Side-chain changes in a minibinder against a Streptomyces DUF4440 protein

The starting design was a helical minibinder of 66 residues, resting with its first helix against the target, a DUF4440 domain-containing protein from Streptomyces. All structures and effects on binding described here were computed, not measured.

Target sequence: MPETPDTPDAPFLPGVPGRSPAVEAAIESELRLLDPEVRSSPEAFGTFLHPEFTEFGASGARWDRESIVKVLTARPDPGGRATTTSGMRGVQLAEDVVHLTFDTDTNGRLVHRSSLWRRTPEGWLLWFHQGTPFTPEPAPGD

Starting binder sequence: MFGGKLSDYQLMFYYDELIKALNAAADEGMSIRAAAREIDMDYDYLYRLLREDDPNFREARRRLRQ

In helix 1, the binder's Tyr9 sat in a largely hydrophobic pocket that included target Leu33, Leu34, Phe45 and Leu126, and hydrogen-bonded to target Glu30. Binder Asp8 bonded to the target backbone, while Met12, Phe13, Tyr14 and Tyr15 extended the helix's contact surface. The binder's N-terminal loop lay over target Trp63, its third helix met target Ser59, and the loop after that helix reached target Arg109.

1. The first round changed binder serine 7 to methionine and glutamate 52 to tyrosine, and the variant ranked far lower than the start. In the binder's loops, Ser7 had hydrogen-bonded to target Glu55 and Glu52 had formed a salt bridge with target Arg109. The variant could not be placed reliably; added bulk or lost polar pairing at either site may have been responsible.

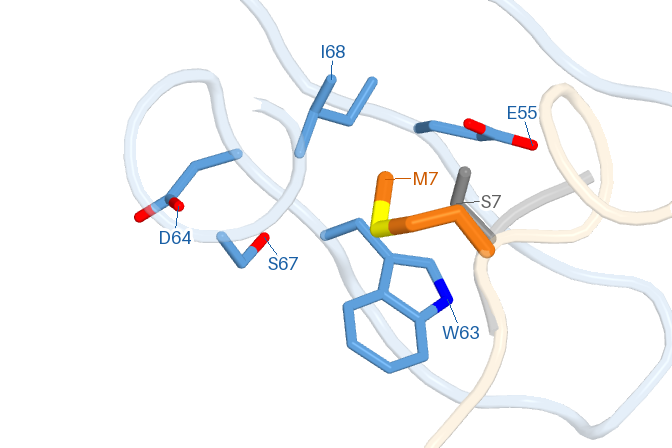
Serine 7 to methionine near target Glu55, Trp63 and Ile68, with the old side chain gray, the new one orange and target residues blue. In every panel, a dashed line is a polar contact in that particular model; the description keeps to bonds found in a majority of the models.

2. Changing aspartate 54 to glutamate left the ranking about level, so the starting design was kept. This binder loop residue had only grazed target Gly108 and Arg109, and the longer side chain, with the same charge, found no lasting partner.

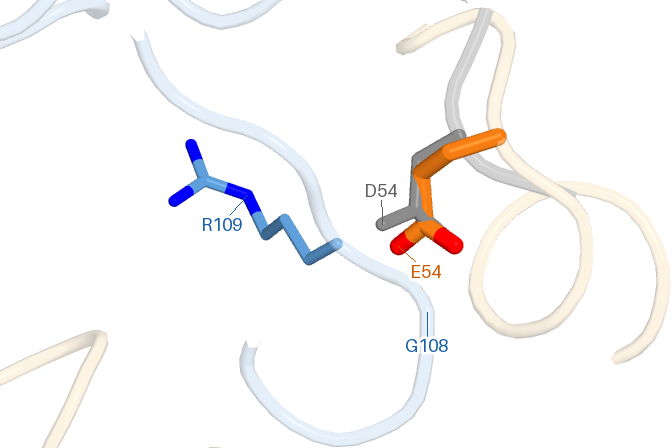
Aspartate 54 to glutamate, beside target Gly108 and Arg109.

3. Aspartate 8 to tyrosine, together with tyrosine 14 to valine, was computed to be strongly unfavorable. In helix 1, binder Asp8 had bonded to the backbone of target Ala58 and Gly131, and binder Tyr14 had lain against target Leu72, Arg75 and Pro78. No dependable complex emerged. Crowding at the first site and lost surface at the second were both plausible causes.

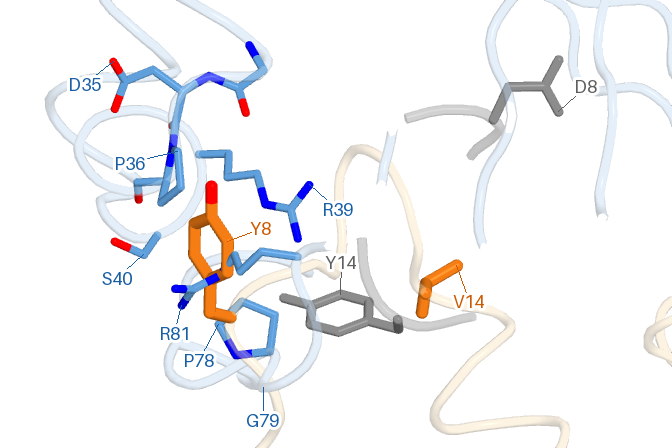
Aspartate 8 to tyrosine and tyrosine 14 to valine, overlaid on the earlier pose, with target Leu34, Arg39 and Pro78.

4. With phenylalanine 57 changed to aspartate, the design ranked lower. Binder Phe57, in helix 4, had scarcely reached target Arg109, so its contacts did not explain why the variant's placement became uncertain. Exchanging a ring for a charge may have disturbed the binder's own fold.

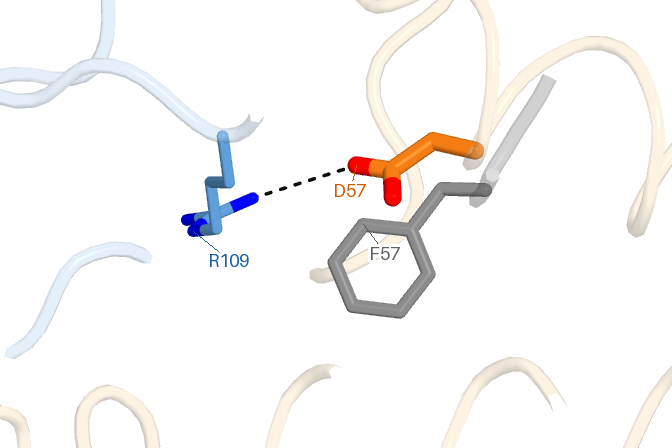
Phenylalanine 57 to aspartate, near target Arg109.

5. Aspartate 53 to proline was computed to be favorable and gave the best design so far. The binder's aspartate had only brushed target Thr135, whereas proline rested against target Pro133. Its ring offered nonpolar surface and may also have stiffened the loop. Elsewhere, binder Asp8 gained a salt bridge with target Arg113, although binder Ser7 lost its bond to target Glu55.

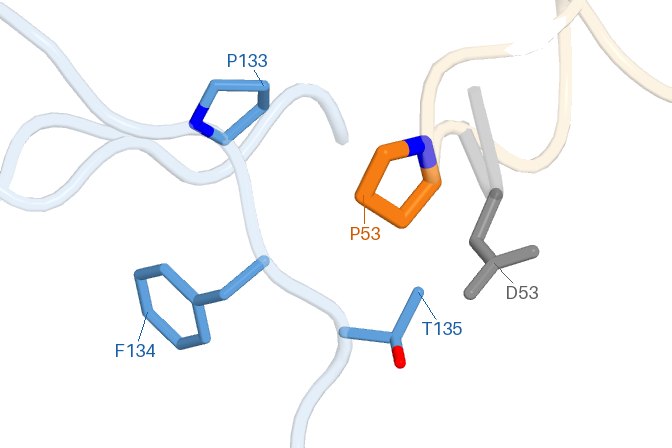
Aspartate 53 to proline, alongside target Pro133, Phe134 and Thr135.

6. Glutamate 17 to tryptophan, made on the Pro53 design, ranked lower. This helix 1 position kept its contact with target Pro78 and added target Arg75, but binder Asp8 lost its salt bridge with target Arg113. The large ring may have gained local surface at a cost farther along the helix.

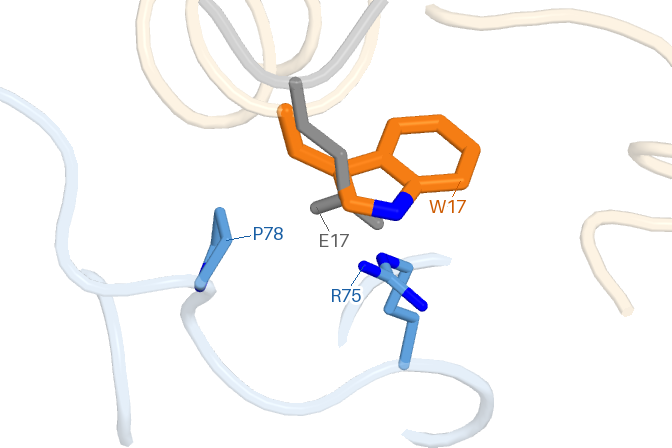
Glutamate 17 to tryptophan, with target Arg75 and Pro78.

7. The change of lysine 5 to tryptophan was computed to be unfavorable. Both side chains lay against target Trp63 from the binder's N-terminal loop, so the local contact gave no explanation. Farther off, binder Tyr9 lost touch with target Leu34, and binder Asp16 lost a salt bridge with target Arg81.

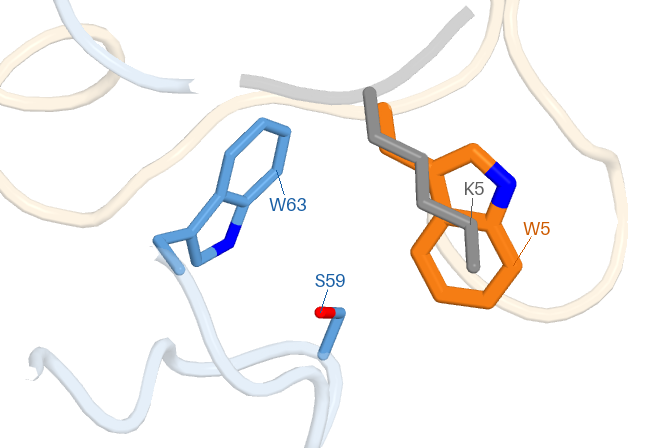
Lysine 5 to tryptophan, near target Ser59 and Trp63.

8. Phenylalanine 13 to glutamine and glutamate 52 to glutamine together ranked higher, and both joined Pro53 in the best design so far. Binder Phe13 had touched target Arg39, Phe45 and Leu72; glutamine instead hydrogen-bonded to target Arg39 and Asp77. Binder Gln52 replaced the salt bridge to target Arg109 with a hydrogen bond, and bonded to the backbone of target Ala58 in place of Ser59. An amide both donates and accepts hydrogen bonds, which probably suited these sites, but neither change could be credited alone.

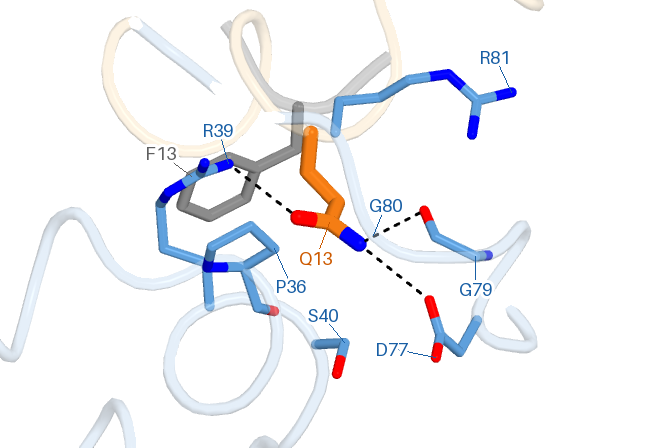
Phenylalanine 13 to glutamine, among target Arg39, Ser40 and Asp77.

9. Glutamine 52 to isoleucine ranked far lower than that new design. Isoleucine still touched target Ala58 and Pro133 but could not make the hydrogen bonds to the target's Ala58 backbone and Arg109. This single change suggested that the site needed polar bonding as well as a good fit.

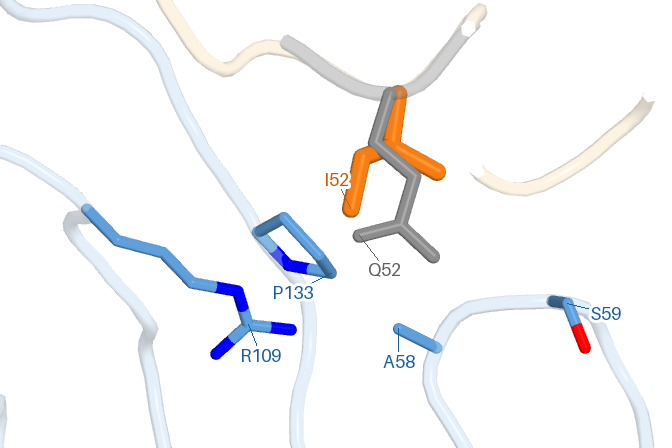
Glutamine 52 to isoleucine, with target Ala58, Arg109 and Pro133.

10. Pairing lysine 5 to glutamate with glutamine 13 to tyrosine was computed to be unfavorable. Binder Glu5 kept only a faint contact with target Trp63. Binder Tyr13 bonded to the backbone of target Leu33 but gave up the hydrogen bonds to target Arg39 and Asp77. Either loss might have accounted for the decline.

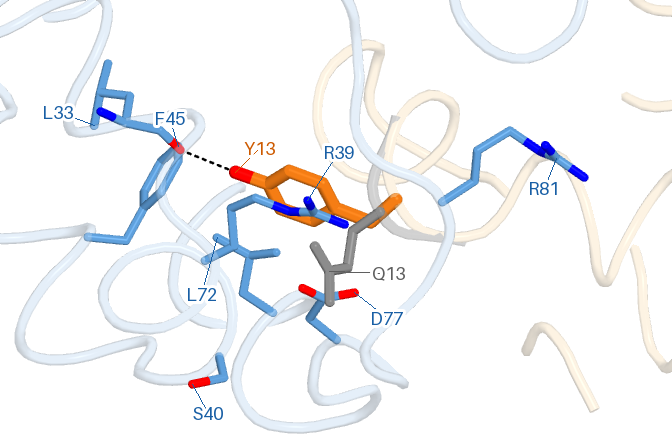
Glutamine 13 to tyrosine, near target Leu33, Arg39 and Asp77.

11. When lysine 5 was changed to leucine, the design ranked far lower. Contact with target Trp63 persisted, leaving the large drop unexplained locally. Binder Gln13 and Gln52 lost their bonds to target Asp77 and Ala58, respectively, so the effect may have been indirect.

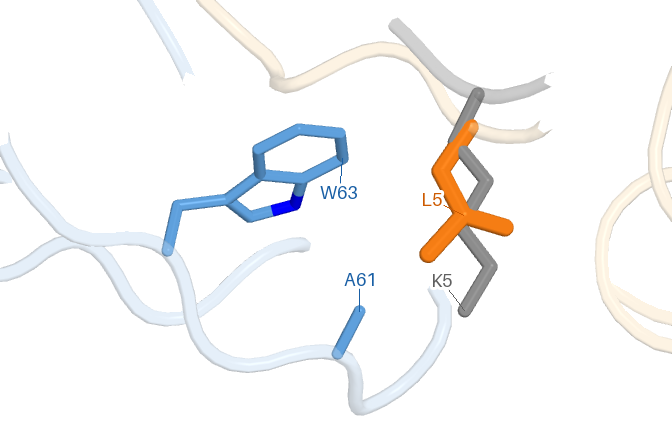
Lysine 5 to leucine, beside target Ala61 and Trp63.

12. Methionine 12 to glutamine with aspartate 16 to proline was computed to be highly unfavorable. Binder Met12 had nestled among target Leu34, Arg39, Thr83 and Arg113, and binder Asp16 had bonded to target Asn107. The variant had no convincing position on the target. Glutamine may have been too polar, or proline, which lacks a backbone NH, may have disrupted helix 1.

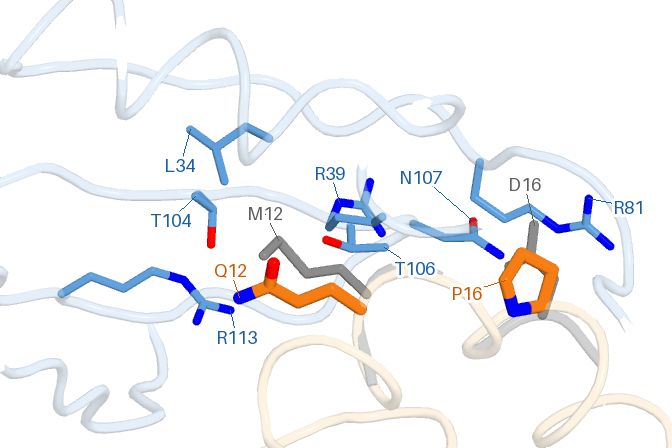
Methionine 12 to glutamine and aspartate 16 to proline, overlaid on the earlier pose, with target Leu34, Asn107 and Arg113.

13. Serine 7 to glutamate ranked far lower. The binder's small serine had fitted against target Trp63 and Ile68, and without it the complex could not be modelled reliably. A longer, negative side chain may have been crowded there or repelled by target Glu55.

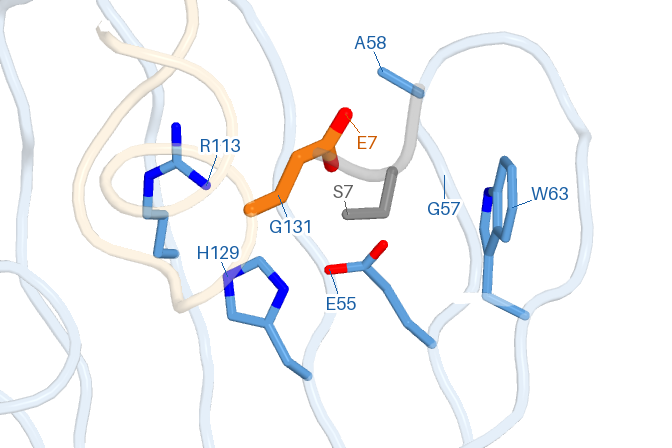
Serine 7 to glutamate, overlaid on the earlier pose, with target Glu55 and Trp63.

14. This round combined glutamine 52 to isoleucine with proline 55 to asparagine, and the result ranked lower. Isoleucine again forfeited the hydrogen bonds to target Ala58 and Arg109, while binder Asn55, in helix 4, lost proline's contact with target Gly108. The fall was milder than with isoleucine alone, perhaps because binder Asp8 regained its salt bridge with target Arg113.

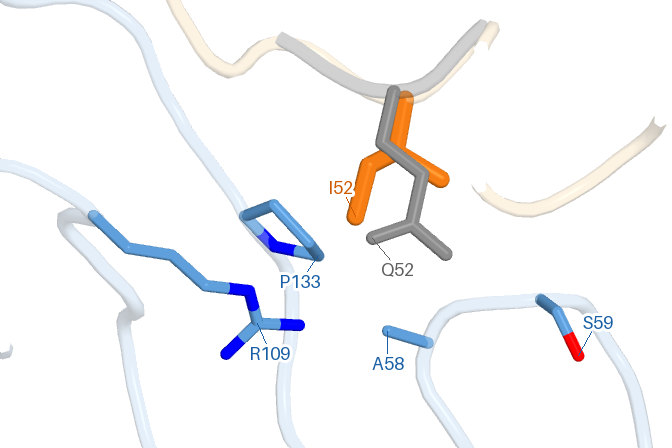
Glutamine 52 to isoleucine, among target Ala58, Ser59, Arg109 and Pro133.

15. Changing both serine 7 and tyrosine 9 to asparagine was computed to be very unfavorable. No trustworthy placement was found. Asparagine was probably too short and polar to replace binder Tyr9 in the pocket around target Leu33 and Phe45, though the change at binder position 7 could also have contributed.

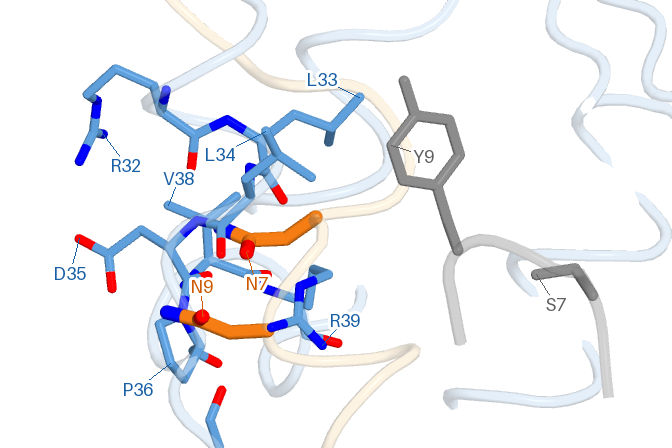
Tyrosine 9 and serine 7 to asparagine, overlaid on the earlier pose, with target Leu33, Leu34 and Arg39.

16. A variant carrying tyrosine 14 to leucine and proline 53 to methionine ranked far lower. Binder Tyr14 had leaned on target Arg75 and Pro78, and binder Pro53 on target Pro133 and Phe134. With both rings gone the binding arrangement was uncertain, and their separate contributions could not be judged.

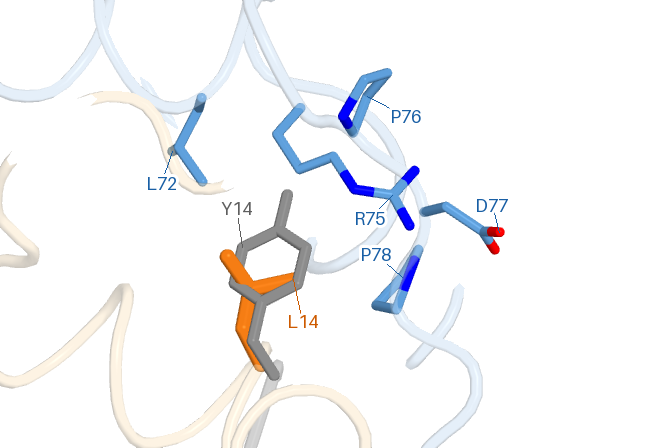
Tyrosine 14 to leucine, near target Leu72, Arg75 and Pro78.

17. Tyrosine 9 to phenylalanine plus methionine 12 to leucine was computed to be strongly unfavorable. Lacking the hydroxyl, binder Phe9 lost the bond to target Glu30, and the branched Leu12 of the binder retained only target Thr83. The binder shifted, and its Gln13 lost its bonds to target Arg39 and Asp77. Even these conservative changes, taken together, appeared to unseat helix 1.

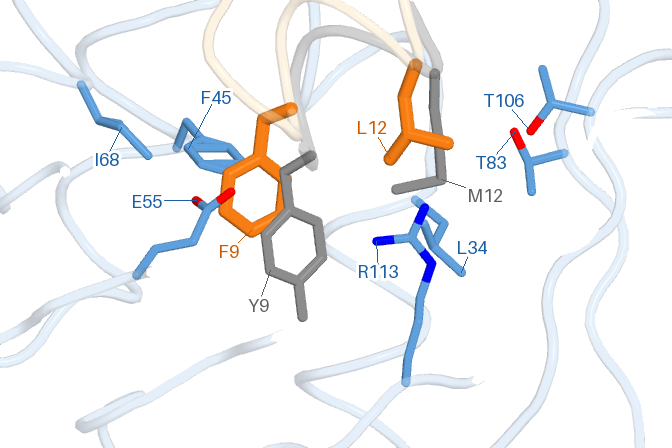
Tyrosine 9 to phenylalanine and methionine 12 to leucine, with target Leu34, Phe45 and Thr83.

18. After glutamine 10 was changed to arginine, the design ranked far lower. Binder Gln10, in helix 1, had rested against target Leu72, and the variant settled into no reliable position. Arginine's length and charge may have been hard to accommodate beside that nonpolar residue.

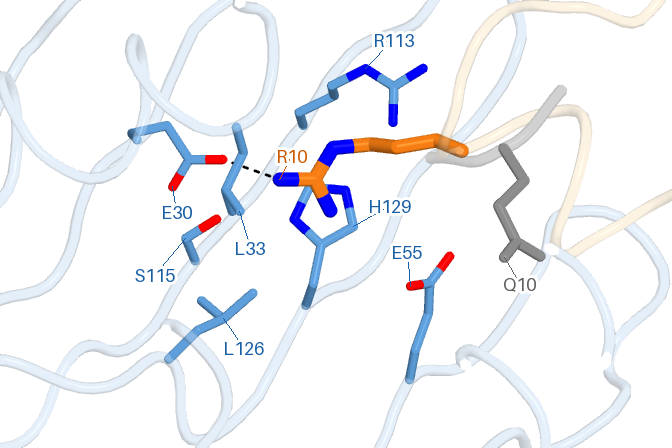
Glutamine 10 to arginine, with target Glu30, Glu55 and Arg113.

19. Phenylalanine 2 to tyrosine was computed to be roughly neutral and was not carried forward. Binder Phe2 had touched target Arg75, whereas tyrosine held no steady contact, suggesting that this loop side chain contributed little.

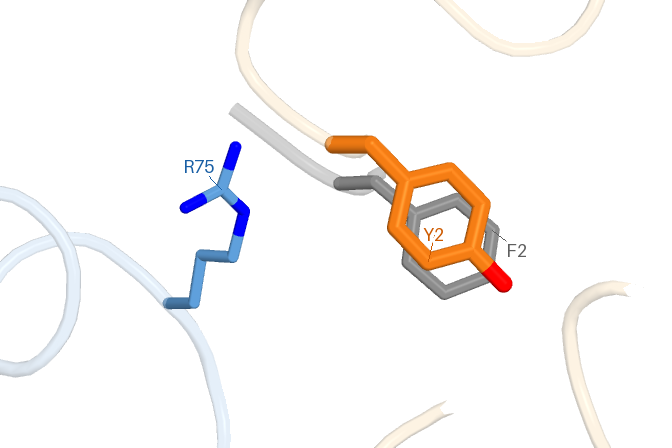
Phenylalanine 2 to tyrosine, near target Arg75.

The best design overall came from round 8 and carried aspartate 53 to proline, phenylalanine 13 to glutamine and glutamate 52 to glutamine. It ranked far higher than the start, and its interface was predicted with confidence.

Final binder sequence: MFGGKLSDYQLMQYYDELIKALNAAADEGMSIRAAAREIDMDYDYLYRLLRQPDPNFREARRRLRQ

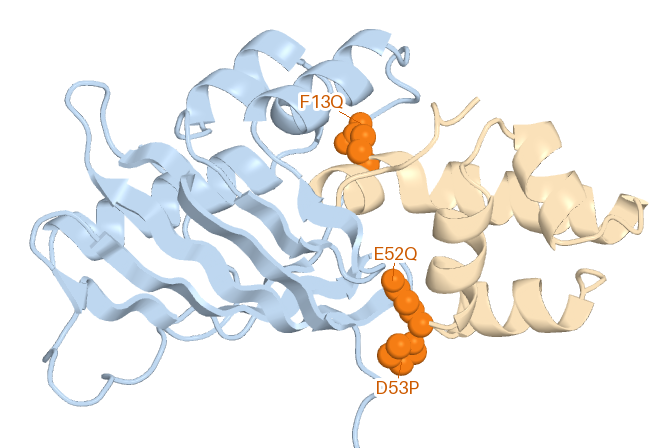
The whole final complex, with the target pale blue, the binder pale orange and the side chains that differ from the start as orange spheres.

The predictions favored an interface carried by the binder's first helix. There, Tyr9 supplied a ring for the hydrophobic pocket and a hydroxyl for target Glu30. On the same helix, Asp8 bonded to the target backbone, Met12 provided flexible nonpolar bulk, Gln13 linked target Arg39 and Asp77, and Tyr14 offered an aromatic face to target Arg75 and Pro78. These positions were changed only in paired substitutions, so their individual importance remained an inference. Single changes gave clearer support in the binder's later loop, favoring a hydrogen-bonding side chain at position 52 and proline at 53.

The predictions also favored keeping the binder's Lys5, small Ser7, neutral Gln10 and aromatic Phe57. They argued against bulky hydrophobic residues at binder positions 5, 17 and 52, negative charge at 7 and 57, and arginine at 10. Around the hydrophobic pocket, well-placed polar groups were generally predicted to serve this target better than added bulk.